Target, a winged helix-turn-helix domain-containing protein from Bacteroidia (possibly a single domain of it): MYKQDIKINSDLIWNLLSDVNALSIEEIEELTGYNEKFIYMALGWLLKENKILLTEKHGILYVESLKSDYSEMYF

Starting binder, a 123-residue nanobody: QVQLQESGGGLVQAGGSLRLTCALSERTANIFAYGWFRQPPGKEREFVASLIASSGYTHYTDSVKGRFTISRDNAENTLYLQMNSLKTEDTAVYYCAAYEKPSGRYGRRIAYWGQGTQVTVSS

Predicted structure:
Amino acid sequence: MYKQDIKINSDLIWNLLSDVNALSIEEIEELTGYNEKFIYMALGWLLKENKILLTEKHGILYVESLKSDYSEMYF
Amino acid sequence: QVQLQESGGGLVQAGGSLRLTCALSERTANIFAYGWFRQPPGKEREFVASLIASSGYTHYTDSVKGRFTISRDNAENTLYLQMNSLKTEDTAVYYCAAYEKPSGRYGRRIAYWGQGTQVTVSS
């Protein structure tokens, strides 16, 4: 897998987060058809760009959009 | 509760085209994504295509890219899958799905599924 492919996969995941503020890894797998390894590589790209956080709730790992969180913080 | 009904399946020769239709029982702003999946004979259900409700962004599995198109008619509350250049390996039961926004930030996602429509591609 090349750097360009990782970027493209990251763009898809970022678009999924446009309608919702958080998605679990399982939900991303279902909606993209990507295997878990490709998802984590794409998440690394988004983390490097400061676009997401990874949050664990009740044993489930969620990918959260930082853009929506910062918007809610602007009172 | 949203109910989904697929139609448009059938028997078609390789190279042919079909258009699958998925009628949703009600319009709701609570759906964030739509999908088409398929189950080939003797195999597990696999991802075909997805559409993000707000942006219209689409994604396809590699084997159908350039041949299949997912689209939605908001006025008719209908999801479509246009299938061109069909191959025998596209033979499967096709399912549509709609994904409800979580009730909270980390709430459980609810998915609604249709009953499936058979597509058979003969050589």

The site spanned the target's helical L12, N15, L16, D19, E26, E27 and E30–T32, the loop residues V20–S24, G33 and Y34, and the strand residues T55, K57, Y62 and E64. Numbering is sequential along each chain, not an antibody scheme. All structures and outcomes here were computed, and none was tested experimentally. Each step made swaps in the template, the best binder so far, and was compared with it.

Step 1 was A33Y in CDR1, where the alanine only grazed target L31. The modelled interface improved, and this became the template. Y33 packed against target L16 and L31 and hydrogen-bonded to the L31 backbone, while binder S50 lost its bond there. The ring probably filled an underused hydrophobic space.

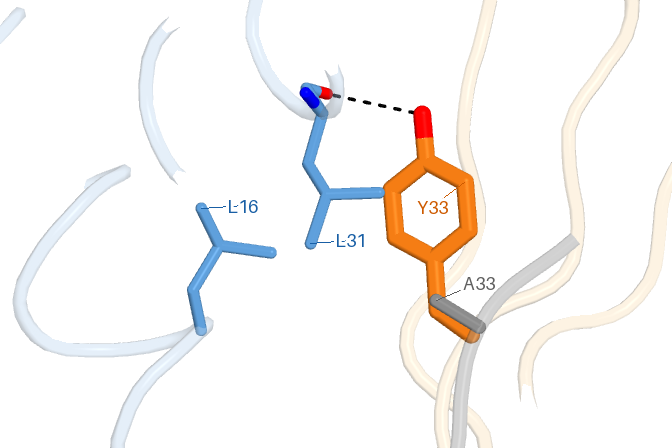
A33Y beside target L16 and L31, with the old side chain gray, the new one orange and target residues blue. Throughout, dashed lines are the polar contacts of just the one model drawn; the text follows the consensus of the predictions, so the two can differ.

Step 2 combined Y57F+S103D. Y57 in CDR2 lay against target L12 and N15, while S103 in CDR3 had no lasting contact. The pair scored level with the template and was set aside. F57 kept the same packing and D103 remained free, suggesting that the tyrosine hydroxyl added little.

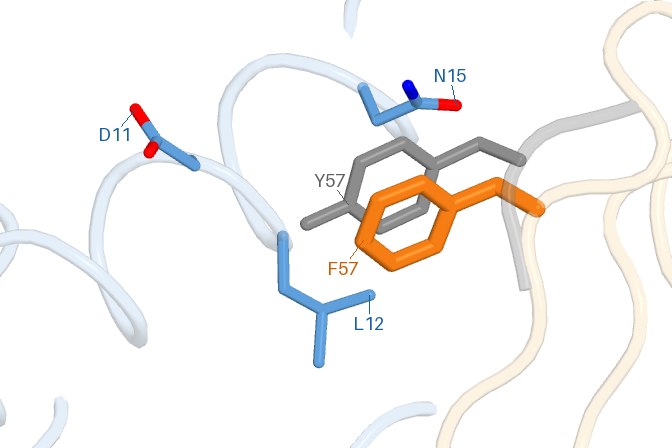
Y57F with target D11, L12 and N15.

Step 3 was S50A+Y99F+R105S. S50 in CDR2 brushed target L31. In CDR3, Y99 packed on target E30 and L31 and hydrogen-bonded to E30, while R105 touched target N21 and formed a salt bridge with E64. The variant scored far below the template and could not be placed reliably. Losing several polar groups together may explain this, but no single swap could be blamed.

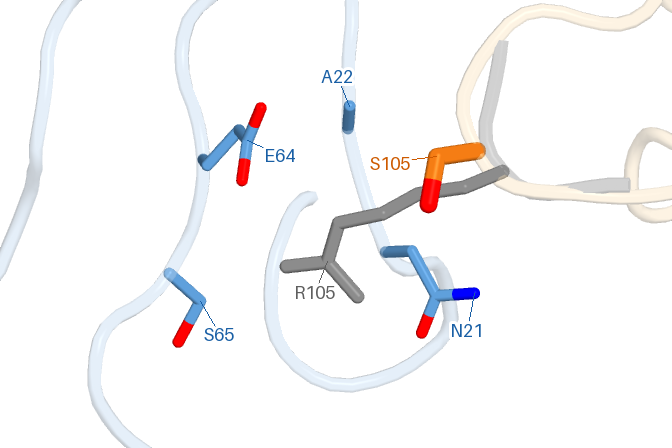
R105S with target N21, A22, E64 and S65.

Step 4 tried R105Y alone, replacing the arginine that met target N21 and E64. The predicted effect was neutral, and the template stayed. Y105 packed on both and hydrogen-bonded to E64, so the positive charge seemed dispensable.

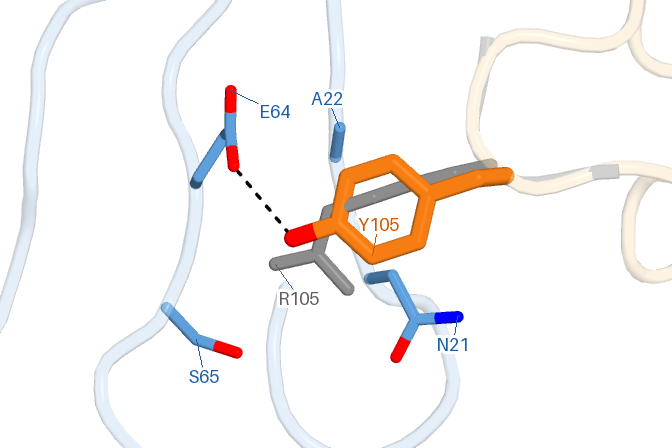
R105Y with target N21, A22, E64 and S65.

Step 5 was Y33F+I52V. Y33 contacted target L16 and L31, and I52 in CDR2 rested on target N15 and L16. The modelled interface deteriorated. Both new residues kept those packing partners, but F33 could not bond to the L31 backbone. The missing hydroxyl, the smaller valine or both may have been responsible.

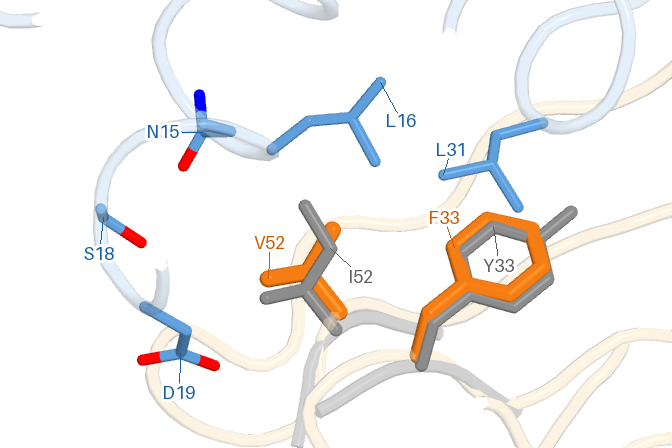
Y33F+I52V with target N15, L16, S18, D19 and L31.

Step 6 was Y57F+Y99W+Y106D. Y57 touched target L12 and N15, and Y99 target E30 and L31. Y106 in CDR3 lay across target A22, K57, Y62 and E64, hydrogen-bonding to the last two. The combination was expected to hurt. F57 and W99 still packed, but the bond to E30 vanished and D106 only skimmed K57. A short acid near target E64 was probably a poor substitute for the ring.

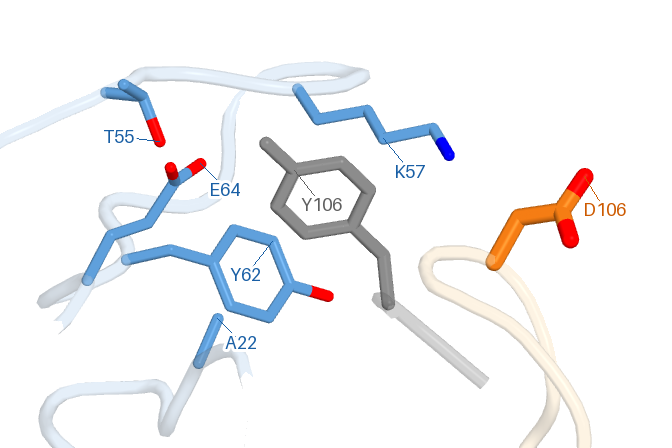
Y106D with target A22, T55, K57, Y62 and E64.

Step 7 paired F32K+R105E. F32 in CDR1 packed on target D19, V20 and L31, and R105 met target N21 and E64. The modelled interface was about as good as before, so the template remained. K32 retained only V20, E105 hardly reached N21, and binder Y33 moved its hydrogen bond to the target L16 backbone. Neither original side chain appeared essential.

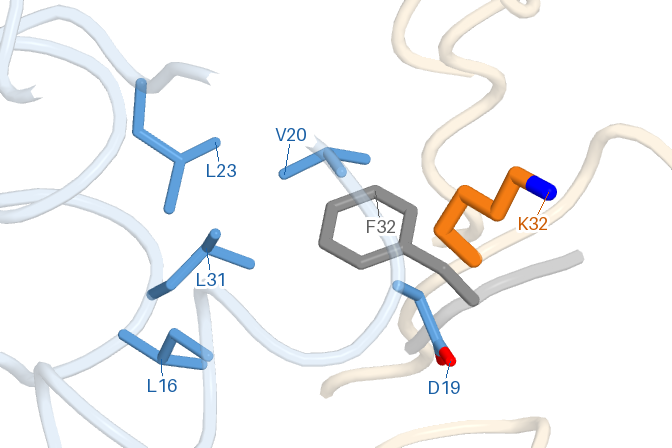
F32K with target L16, D19, V20, L23 and L31.

Step 8 was K101P, at a CDR3 lysine resting on target D19. It scored even with the template and was not kept. P101 made only glancing contact with target D19 and V20, so the lysine had probably contributed little.

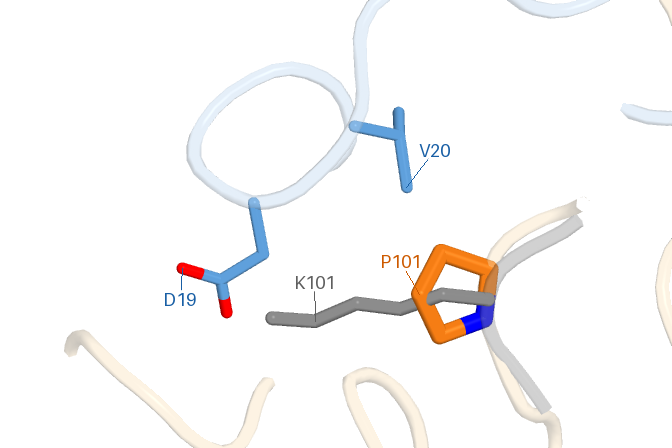
K101P with target D19 and V20.

Step 9 tried R109Y in CDR3, where the arginine formed salt bridges with target E27 and E30. The swap was expected neither to help nor to hurt, and was left out. Y109 packed on target L23, E27, E30 and L31 and hydrogen-bonded to both glutamates, while binder R108 took up a salt bridge with E30. These gains plausibly offset the lost charge.

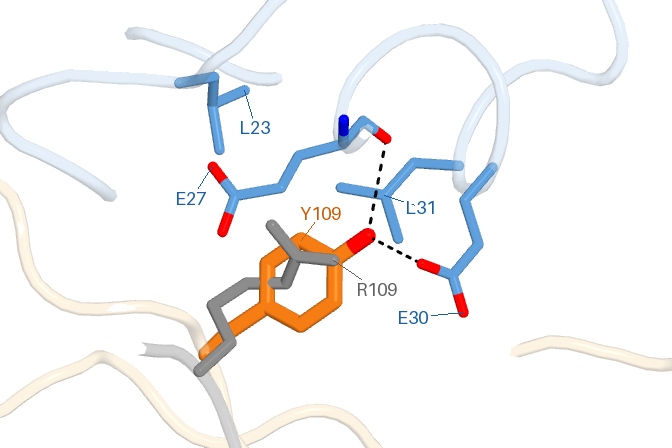
R109Y with target L23, E27, E30 and L31.

Step 10 was A53G+R105W+Y106R. A53 in CDR2 grazed target D19, R105 met target N21 and E64, and Y106 covered target A22, K57, Y62 and E64. The predicted effect was negative. G53 still grazed D19, W105 moved to K57, and R106 kept just A22 and Y62. Neither CDR3 residue now engaged E64, and the loss of Y106's broad contact was a likely cause.

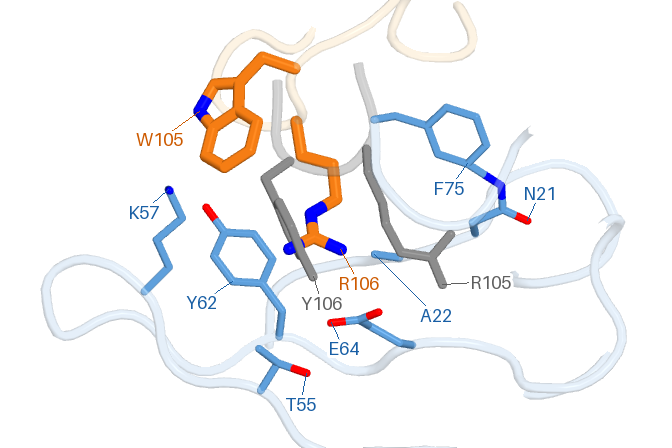
R105W+Y106R with target N21, A22, T55, K57, Y62, E64 and F75.

Step 11 was Y33D+Y99R. Both tyrosines packed on target L31, with Y33 also reaching target L16 and Y99 bonding to target E30. The modelled interface deteriorated sharply, leaving no dependable pose. Charged groups were probably ill suited to covering the leucines.

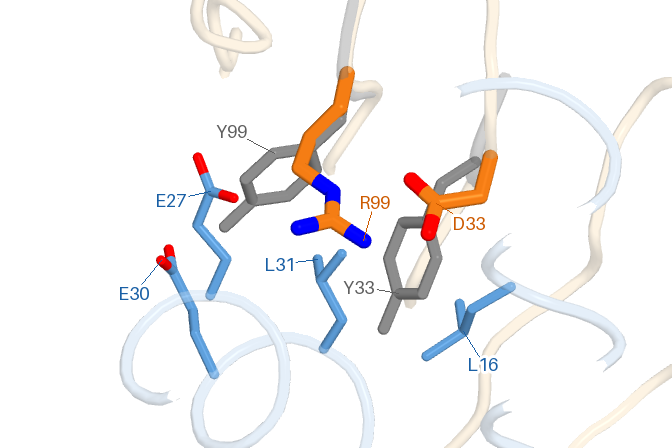
Y33D+Y99R laid onto the template's pose, with target L16, E27, E30 and L31.

Step 12, Y33N+Y99R+R105G, replaced the same tyrosines over target L16, E30 and L31, plus the arginine paired with target E64. It scored far below the template, with its placement uncertain. Neutral asparagine brought no rescue, suggesting that the previous trouble went beyond aspartate's charge.

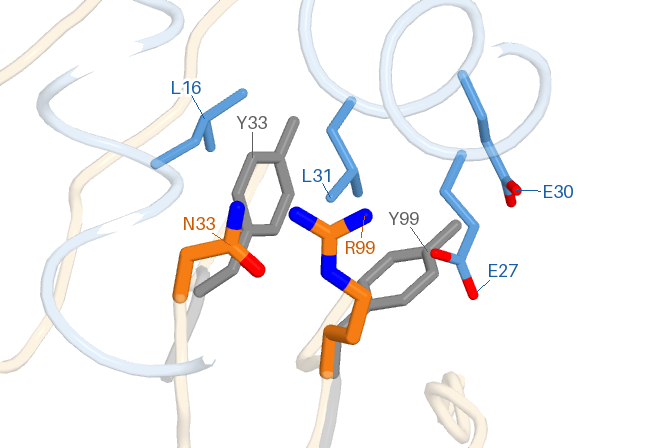
Y33N+Y99R laid onto the template's pose, with target L16, E27, E30 and L31.

Step 13 was F32Y+Y57F+Y106P. F32 touched target D19, V20 and L31, Y57 target L12 and N15, and Y106 target A22, K57, Y62 and E64. This set was expected to hurt. Y32 lost L31, F57 packed as before, and P106 held only A22, while binder R105 lost its salt bridge. Proline has neither tyrosine's reach nor a backbone NH, which probably weakened the grip on the strands.

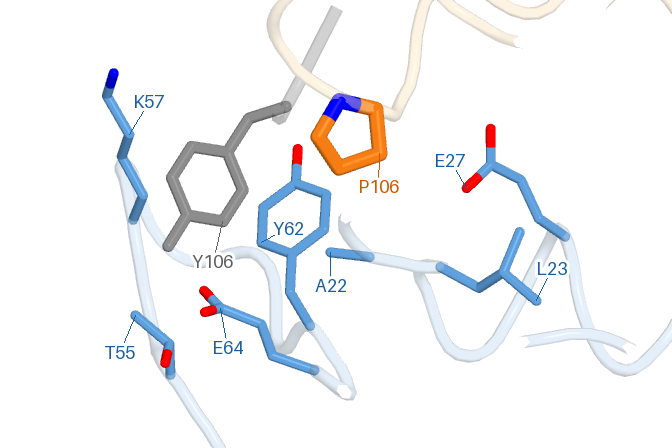
Y106P with target A22, L23, E27, T55, K57, Y62 and E64.

Step 14 combined Y33D+Y57H, changing the rings on target L16 and L31 and on target L12 and N15, respectively. The predicted effect was strongly negative, and no trustworthy binding mode emerged. Aspartate beside the leucines was again a suspect, although the histidine's share could not be separated.

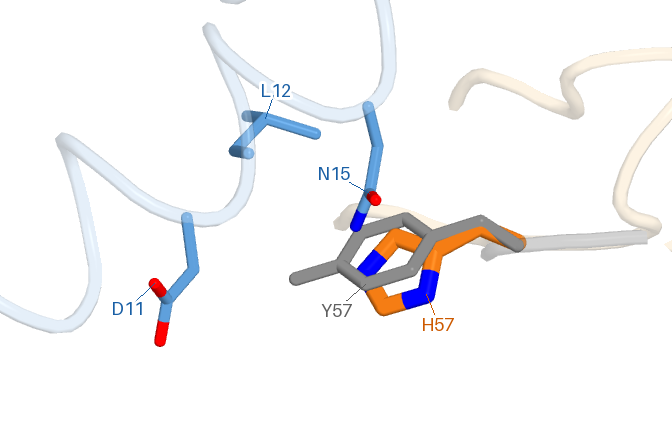
Y57H with target D11, L12 and N15.

Step 15 was Y57F+K101P+P102G. Y57 lay on target L12 and N15, K101 on target D19, and P102 in CDR3 on target V20. The variant scored above the template and replaced it, carrying all three swaps forward. F57 kept its partners, P101 took over V20, and G102 made no persistent contact. Binder R109 gained packing on target L23 and a backbone hydrogen bond to E27. Shifting the proline and adding a flexible glycine may have reseated the loop, though no swap was isolated as the cause.

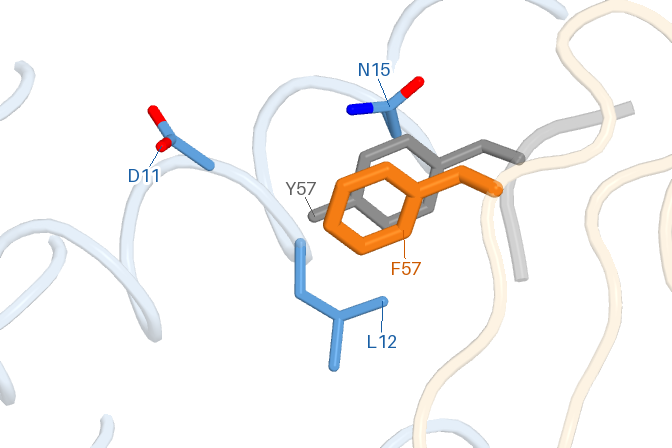
Y57F with target D11, L12 and N15.

Step 16 was F32V+S103D. F32 now touched target D19 and V20, and S103 had no steady partner. The modelled interface improved, giving a new template. V32 kept D19, and D103 stayed out of contact. Binder Y33 gained target V20 and switched its hydrogen bond from the L31 backbone to that of L16, while framework F37 regained packing on target E30. The smaller valine may have made room for Y33, but a contribution from D103 could not be excluded.

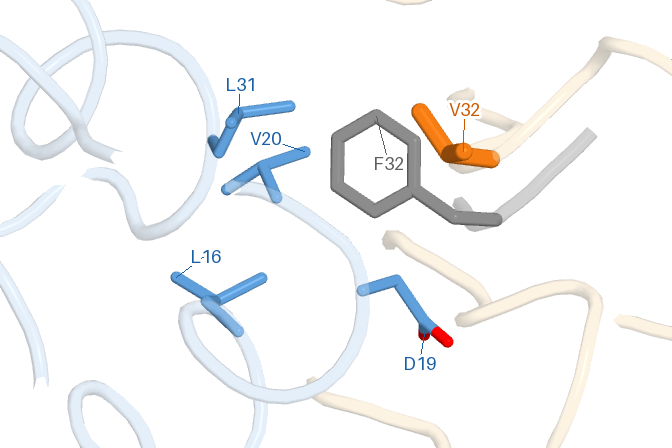
F32V with target L16, D19, V20 and L31.

Step 17 was Y33R+Y99F+R108I. Y33 covered target L16, V20 and L31, Y99 met target E30 and L31, and R108 in CDR3 formed salt bridges with target E26 and E30. The swaps were expected to hurt badly, and the binder had no credible placement. They plausibly put charge on the hydrophobic patch while stripping polar partners from the glutamates.

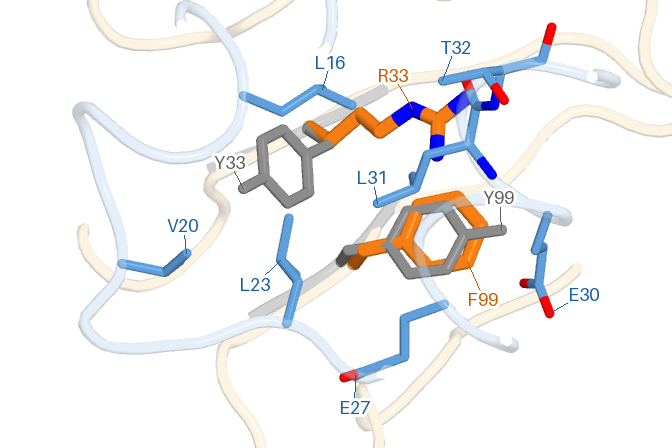
Y33R+Y99F laid onto the template's pose, with target L16, V20, L23, E27, E30, L31 and T32.

The best design was the step 16 template, carrying F32V+A33Y+Y57F+K101P+P102G+S103D. It scored far above the start, with moderate confidence in its predicted interface.

Final binder: QVQLQESGGGLVQAGGSLRLTCALSERTANIVYYGWFRQPPGKEREFVASLIASSGFTHYTDSVKGRFTISRDNAENTLYLQMNSLKTEDTAVYYCAAYEPGDGRYGRRIAYWGQGTQVTVSS

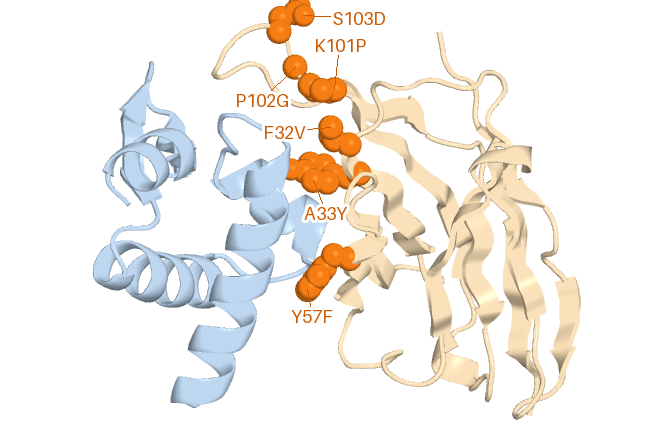
The final complex, with the target pale blue, the binder pale orange and side chains that differ from the start as orange spheres.

The predictions favored aromatic cover for the target's hydrophobic patch, with polar partners for its acidic rim. Tyrosine at binder position 33 was the only isolated gain, covering target L16, V20 and L31 in the final model while bonding to the backbone. Binder Y99 on target E30 and L31, and Y106 across target A22 and the strands, also looked worth keeping: every variant lacking either fared worse, though always with other swaps present.

Around these, binder F47, I52, F57 and H59 packed along the target's L12–L16 and L31–Y34 stretches, and R108 and R109 paired with its glutamates. Position 57 accepted either phenylalanine or tyrosine. Positions 32, 101, 105 and 109 allowed some variety, and the best model combined a small V32 with a P101–G102 loop. The predictions argued against charged or small polar residues at 33, against losing the tyrosine at 99, and against replacing the ring at 106 with a charged side chain or proline.